Side-chain substitutions in a nanobody directed at a RelE/ParE family toxin

The target is a type II toxin-antitoxin system toxin of the RelE/ParE family, from Bacteroidota, and the sequence used may represent one domain of it. The site is a helical surface and an adjoining strand, where hydrophobic side chains lie among charged ones.

Target sequence: MELFEIEFLPEALEYLNEIPVKAKDKILFNMAMAKSRKDPKLFKPLQDGIWYFRTQHFGIHYRIFAFCDKTNKIETLVIATHGIIKKSDKPEKSEILRAKAIKDKYFESKK

Starting nanobody (VHH): EVQLVESGGGLVQAGGSLRLSCVASGIIIRDNVMAWYRQPPGNERDWVATIFDKYIFYADSVKGRFTVSRDNAKNTLYLQMNSLEPEDTATYYCWDGSNKIWGQGTLVTVSS

Backbone model:
Amino acid sequence: MELFEIEFLPEALEYLNEIPVKAKDKILFNMAMAKSRKDPKLFKPLQDGIWYFRTQHFGIHYRIFAFCDKTNKIETLVIATHGIIKKSDKPEKSEILRAKAIKDKYFESKK
Amino acid sequence: EVQLVESGGGLVQAGGSLRLSCVASGIIIRDNVMAWYRQPPGNERDWVATIFDKYIFYADSVKGRFTVSRDNAKNTLYLQMNSLEPEDTATYYCWDGSNKIWGQGTLVTVSS
Repeated sequence: MELFEIEFLPEALEYLNEIPVKAKDKILFNMAMAKSRKDPKLFKPLQDGIWYFRTQHFGIHYRIFAFCDKTNKIETLVIATHGIIKKSDKPEKSEILRAKAIKDKYFESKK
Repeated sequence: EVQLVESGGGLVQAGGSLRLSCVASGIIIRDNVMAWYRQPPGNERDWVATIFDKYIFYADSVKGRFTVSRDNAKNTLYLQMNSLEPEDTATYYCWDGSNKIWGQGTLVTVSS
């Protein structure tokens, strides 16, 4: 029934521990919901294998960046890299590059 | 129908320990965002901890003293409370964030 499992890297966990608890819980709820159904309002691809989870809470737009790890033949893992508050309607190119660097380091360490 | 039933509350002296249980039916707690909240007498509910998959987040006031765990076979969420203080006196609630369902609560009273 679930489309993927979610893993948090340390930077993503630190971000979740730094934001208000009600925002954190809503982010986690939306991430859990994205595991069970395709909904671009919740989880959306960007470029170069980078995705993000989307949450709005009291007018603040939270983004949790991620990538997919399909090396497990049974399940897709979605690896959450870090989080931000979005300041504009466009994805920040620097944040995509940051997520790509984390992705590359993640796969390098799996060797 | 989703139901959450808390138990394990009681009267305990400061410095003591209690373990609370939340038995769930109608959901699989492993697949949901679950939380513990508490409501001190005459106050609003305060967040205690949230569990998402294998990840657990704690309020600063309880870090190092409280531990959340779950038993997926019994569909039960636990809150182990150590080094209890009078300020921990509250009704403790289990919360299912996916269905927006509260349990009935279990009263913990910590006396000095």

Every structure and binding outcome here comes from computation, and none from experiment. Residues are numbered sequentially along each chain, not by an antibody scheme. Each mutant is made from, and compared with, the best design so far, called the incumbent.

1. The substitution F57Q, in CDR2, is expected to reduce affinity sharply. The binder's Phe57 lies against Leu13, Leu16, Asn17, Lys24 and Leu28 of the target, whereas the mutant cannot be placed reliably. A polar amide is probably a poor replacement for an aromatic ring on this leucine-rich patch.

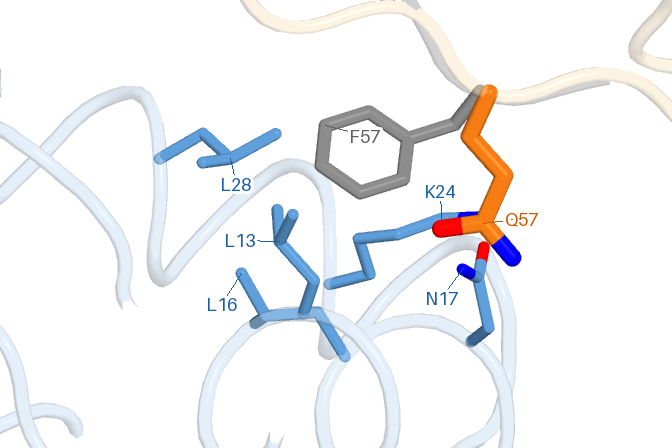
F57Q is overlaid on the incumbent's pose beside Leu13, Leu16 and Leu28, with the old side chain gray, the new one orange and target residues blue. Here and below, any dashes link polar atoms that lie close in one sampled model; the text counts only contacts that most of the models share.

2. For T50I, F52Q and F57L in CDR2, with G97L in CDR3, the predicted effect is strongly negative. No dependable complex emerges. Isoleucine cannot reproduce the hydrogen bond from Thr50 to the target's Asp25, and both phenylalanine rings are gone, including that of Phe52, which covers the target's Ile6, Phe8, Leu28 and Ala32. These losses cannot be weighed separately.

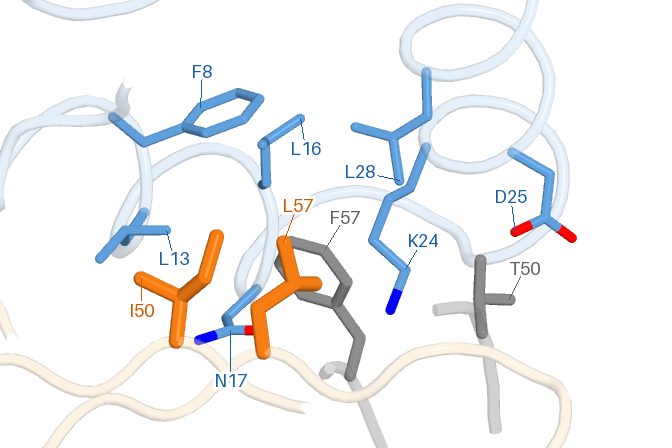
F57L and T50I are shown with target residues including Leu13, Asp25 and Leu28.

3. Together, D53L and S98Q are expected to enhance affinity, and this mutant becomes the incumbent. Asp53 sits near the target's like-charged Glu5, while the uncharged leucine just grazes Glu5, Ile6 and Lys35. Gln98 rests on the target's Phe29, as serine does. The binder's Val33 also gains contact with Phe29, and its Phe52 with the target's Met31. Relief of repulsion may contribute, although neither substitution is isolated.

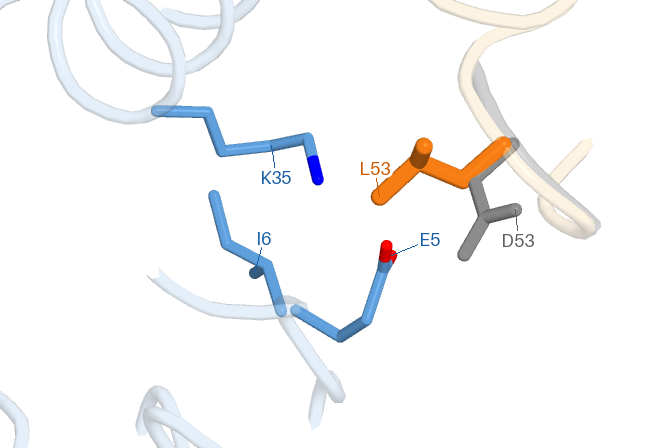
D53L is shown beside the target's Glu5, Ile6 and Lys35.

4. Combining Y55W and F57D has a large negative predicted effect. Tyr55, in CDR2, lies on the target's Glu7, Phe8 and Leu13 and hydrogen-bonds to Glu7 and the Phe8 backbone. Tryptophan lacks its hydroxyl, and aspartate would bring charge to the leucine patch; either could explain why the binding mode becomes uncertain.

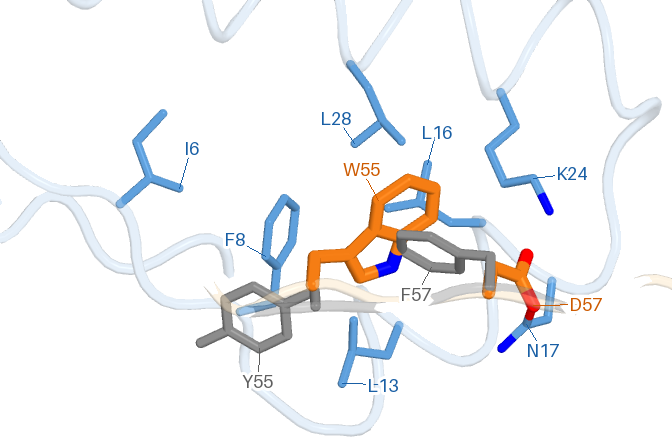
Y55W and F57D are overlaid on the incumbent's pose near the target's Phe8, Leu13 and Leu28.

5. Q98N alone is expected to enhance affinity and is carried forward. The shorter amide stays on the target's Phe29, while the binder's Asp31 now touches Lys35 but also approaches the like-charged Glu5. Asparagine may fit more compactly, though these mixed changes do not clearly explain the gain.

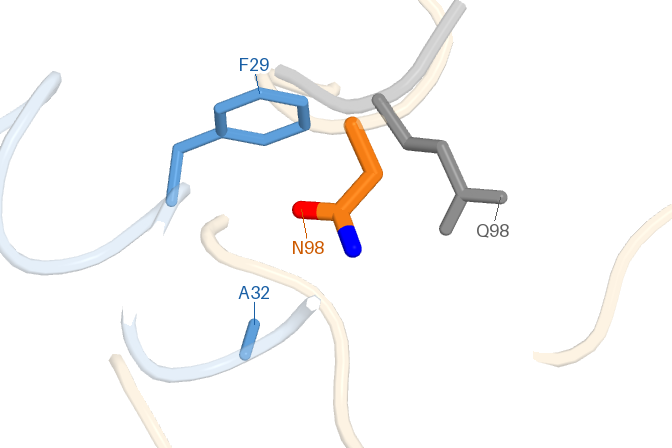
Q98N is shown with the target's Phe29 and Ala32.

6. With F52H and L53F, predicted affinity falls steeply. Phe52 occupies a hydrophobic surface formed by the target's Ile6, Phe8, Leu28, Met31 and Ala32, and Leu53 now rests on Ile6. The mutant has no trustworthy pose, perhaps because histidine is too polar for that surface or phenylalanine too bulky beside it.

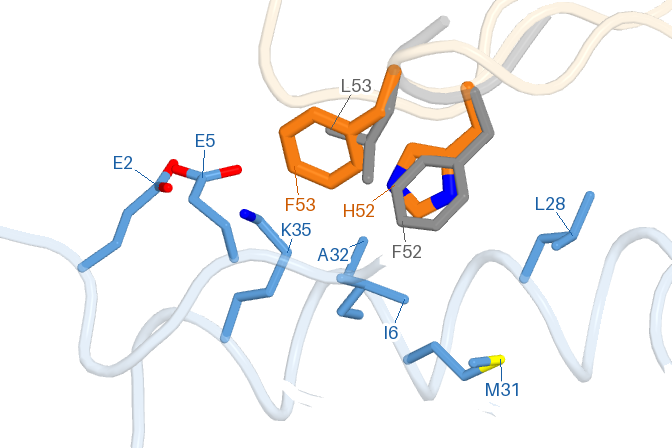
F52H and L53F are overlaid on the incumbent's pose among target residues including Ile6, Leu28 and Met31.

7. The predicted effect of N32H, in CDR1, is neutral, so the incumbent stands. Neither side chain engages the target consistently. The binder's Arg30 gains a salt bridge to Glu5 but nears the like-charged Lys35, and its Asp31 moves away from the target's Glu2. These shifts bring no evident net benefit.

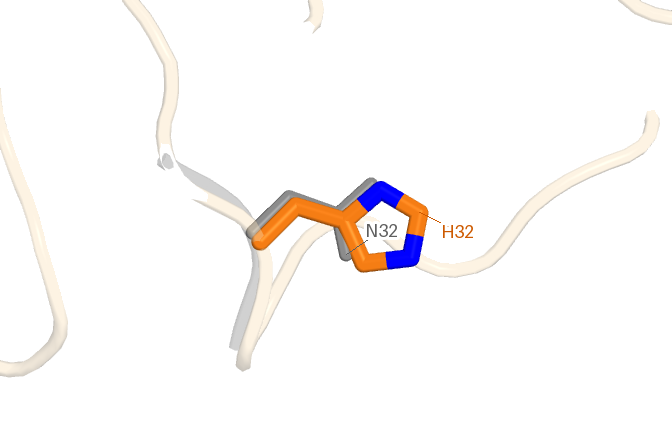
N32H is shown with no target residue near enough to draw.

8. Pairing L53D with G97L is expected to leave affinity essentially unchanged, and neither is retained. Aspartate trades contact with the target's Ile6 for proximity to Glu5, and Phe52 also loses Ile6. The binder's Asp31 withdraws from Glu5 and Lys35. Leu97 reaches the target's Asp25, whereas glycine only brushes Phe29, so added contact here may offset a cost at position 53.

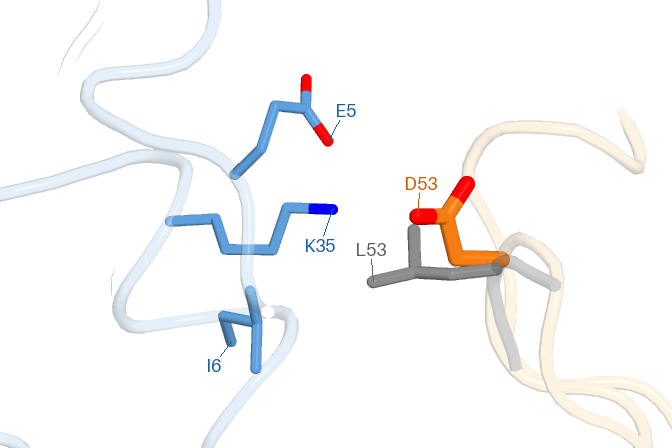
L53D is shown next to the target's Glu5, Ile6 and Lys35.

9. I28D, in CDR1, is expected to reduce affinity greatly. The binder's Ile28 has no persistent contact with the target, so the contacts do not explain why the mutant lacks a credible pose. The isoleucine may support the loop's conformation in a way that aspartate cannot.

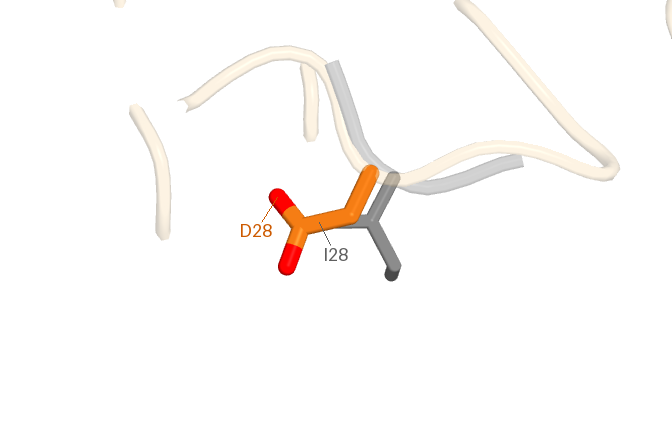
I28D is overlaid on the incumbent's pose, with no target residue within drawing range.

10. V33L and G97W jointly have a strongly negative predicted effect. Val33, in CDR1, sits against the target's Leu28 and Phe29, and Gly97 lies at the edge of Phe29. Enlarging both may crowd this helix, although the modelled complex is too uncertain to locate a clash.

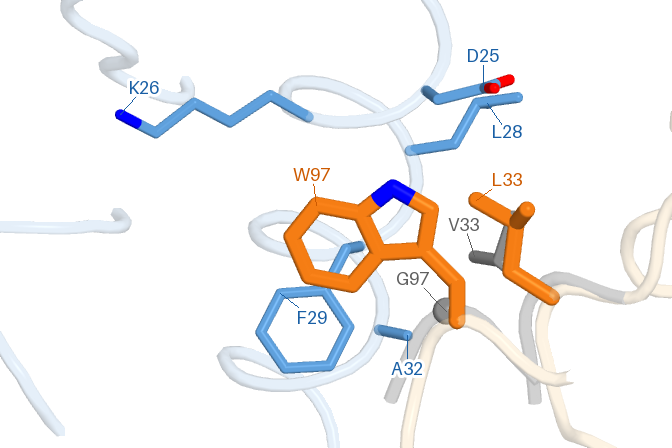
V33L and G97W are shown near the target's Asp25, Leu28 and Phe29.

11. A large reduction in affinity is predicted for Y55M with F57M. The mutant finds no convincing orientation. Methionine is hydrophobic, but it offers neither a flat ring for the surface around the target's Leu13 nor the hydroxyl of Tyr55, suggesting that hydrophobicity alone is insufficient for this pair.

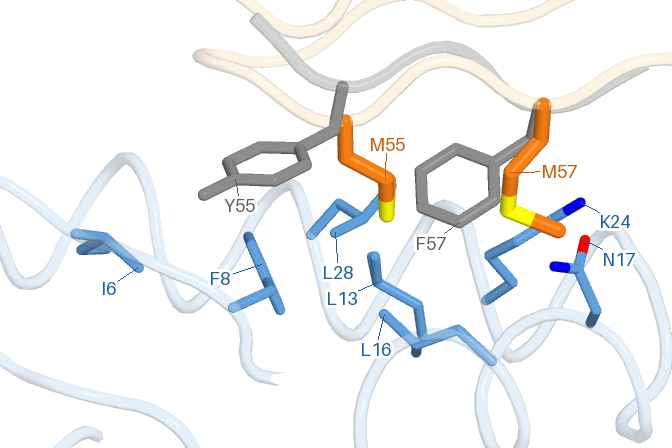
F57M and Y55M are overlaid on the incumbent's pose near the target's Phe8, Leu13 and Leu16.

12. The mutant carrying D31K, Y55H, F57V and N98L is expected to bind far more weakly. Its placement is unresolved. Lysine might suit the target's Glu2 and Glu5, and leucine its Phe29, but any such benefit could be masked by shrinking the side chains at 55 and 57, which cover Leu13 and its neighbours.

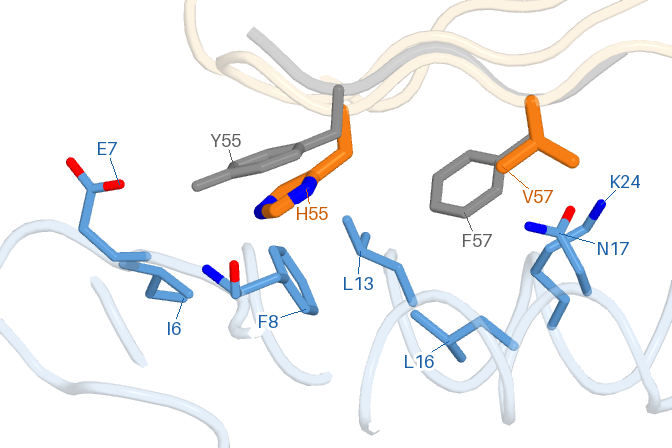
Y55H and F57V are overlaid on the incumbent's pose beside the target's Glu7, Phe8 and Leu13.

13. For Y55I with G97E, the predicted effect is again strongly negative. No reliable pose remains. Isoleucine cannot form tyrosine's side-chain hydrogen bonds along the target strand, and glutamate could bring negative charge close to the target's Asp25. Either may be responsible.

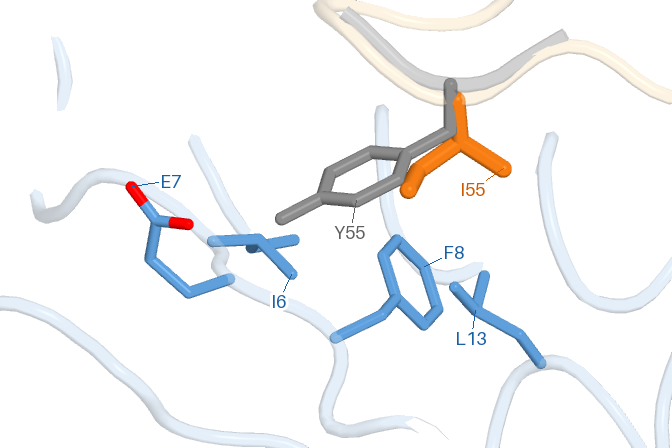
Y55I is overlaid on the incumbent's pose with the target's Ile6, Glu7, Phe8 and Leu13.

14. R30S, D31E, I56T and N98Q are together expected to reduce affinity severely. Arg30 and Ile56 have no lasting target contacts, and Gln98 is accommodated in an earlier incumbent, so the contacts say little about why the pose becomes doubtful. Glu31 might extend its charge toward the target's Glu2 and Glu5, or Thr56 might unsettle CDR2.

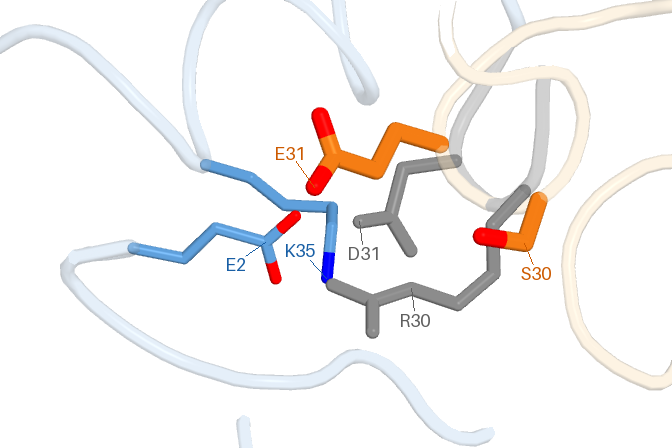
D31E and R30S are overlaid on the incumbent's pose near the target's Glu2 and Lys35.

15. L53Y has a large negative predicted effect. Tyrosine hydrogen-bonds to the target's Glu5 and Lys35 and lies along Lys35, but leucine's contact with Ile6 disappears, as does that of Phe52 with Met31. Exposed hydrogen bonds compete with water and may not repay the lost hydrophobic packing.

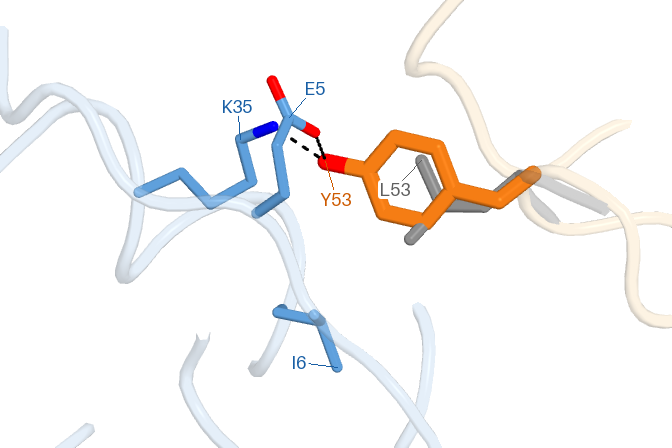
L53Y is shown among the target's Glu5, Ile6 and Lys35.

16. The combination of R30S, G97V, N99S and K100E is expected to enhance affinity, giving a new incumbent. Val97 lies against the target's Asp25, while positions 30, 99 and 100 remain without regular contacts. The binder's Asp31 leaves both the like-charged Glu5 and Lys35. Valine's added packing is a plausible contributor, but it is not tested alone.

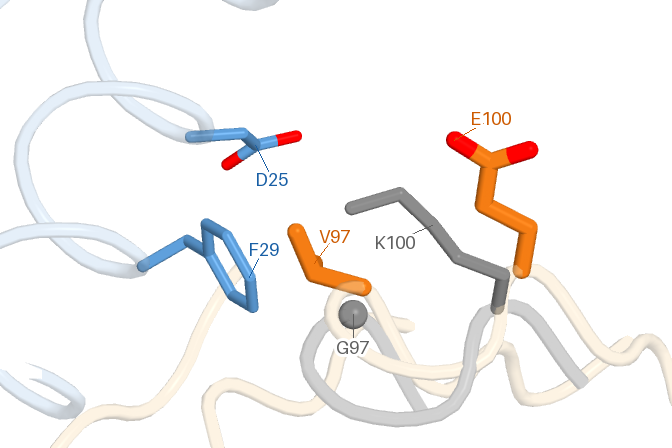
G97V and K100E are shown with the target's Asp25 and Phe29.

This last mutant is the best design overall. It differs from the start by R30S, D53L, G97V, S98N, N99S and K100E, and is predicted to bind far better, through a confidently modelled interface.

Final sequence: EVQLVESGGGLVQAGGSLRLSCVASGIIISDNVMAWYRQPPGNERDWVATIFLKYIFYADSVKGRFTVSRDNAKNTLYLQMNSLEPEDTATYYCWDVNSEIWGQGTLVTVSS

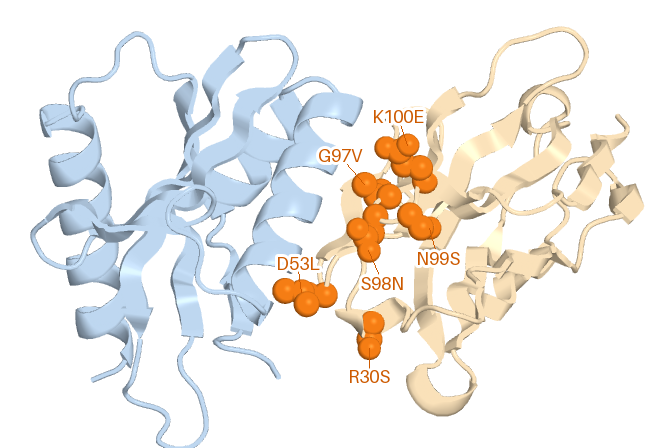
The final complex is shown with the target pale blue, the binder pale orange and the side chains that differ from the start as orange spheres.

The predictions favor an aromatic core in the binder's CDR2: Phe52 on the target's Ile6, Phe8, Leu28, Met31 and Ala32, Tyr55 along the strand with a hydrogen bond to the Phe8 backbone, and Phe57 on the leucine patch. Every mutant altering these rings has much lower predicted affinity, although only Phe57 is changed alone. Around them, the final model retains Val33 on the target's Leu28, framework Trp47 on Val21 and Lys24, and the hydrogen bond from Thr50 to Asp25.

At the binder's periphery, the predictions favor leucine at 53, asparagine over glutamine at 98 and, more tentatively, a medium-sized aliphatic side chain at 97. They argue against polar or charged replacements in the core, an aromatic ring at 53, enlarging 33 and 97 together, and aspartate in place of Ile28, even though that residue makes no sustained contact with the target.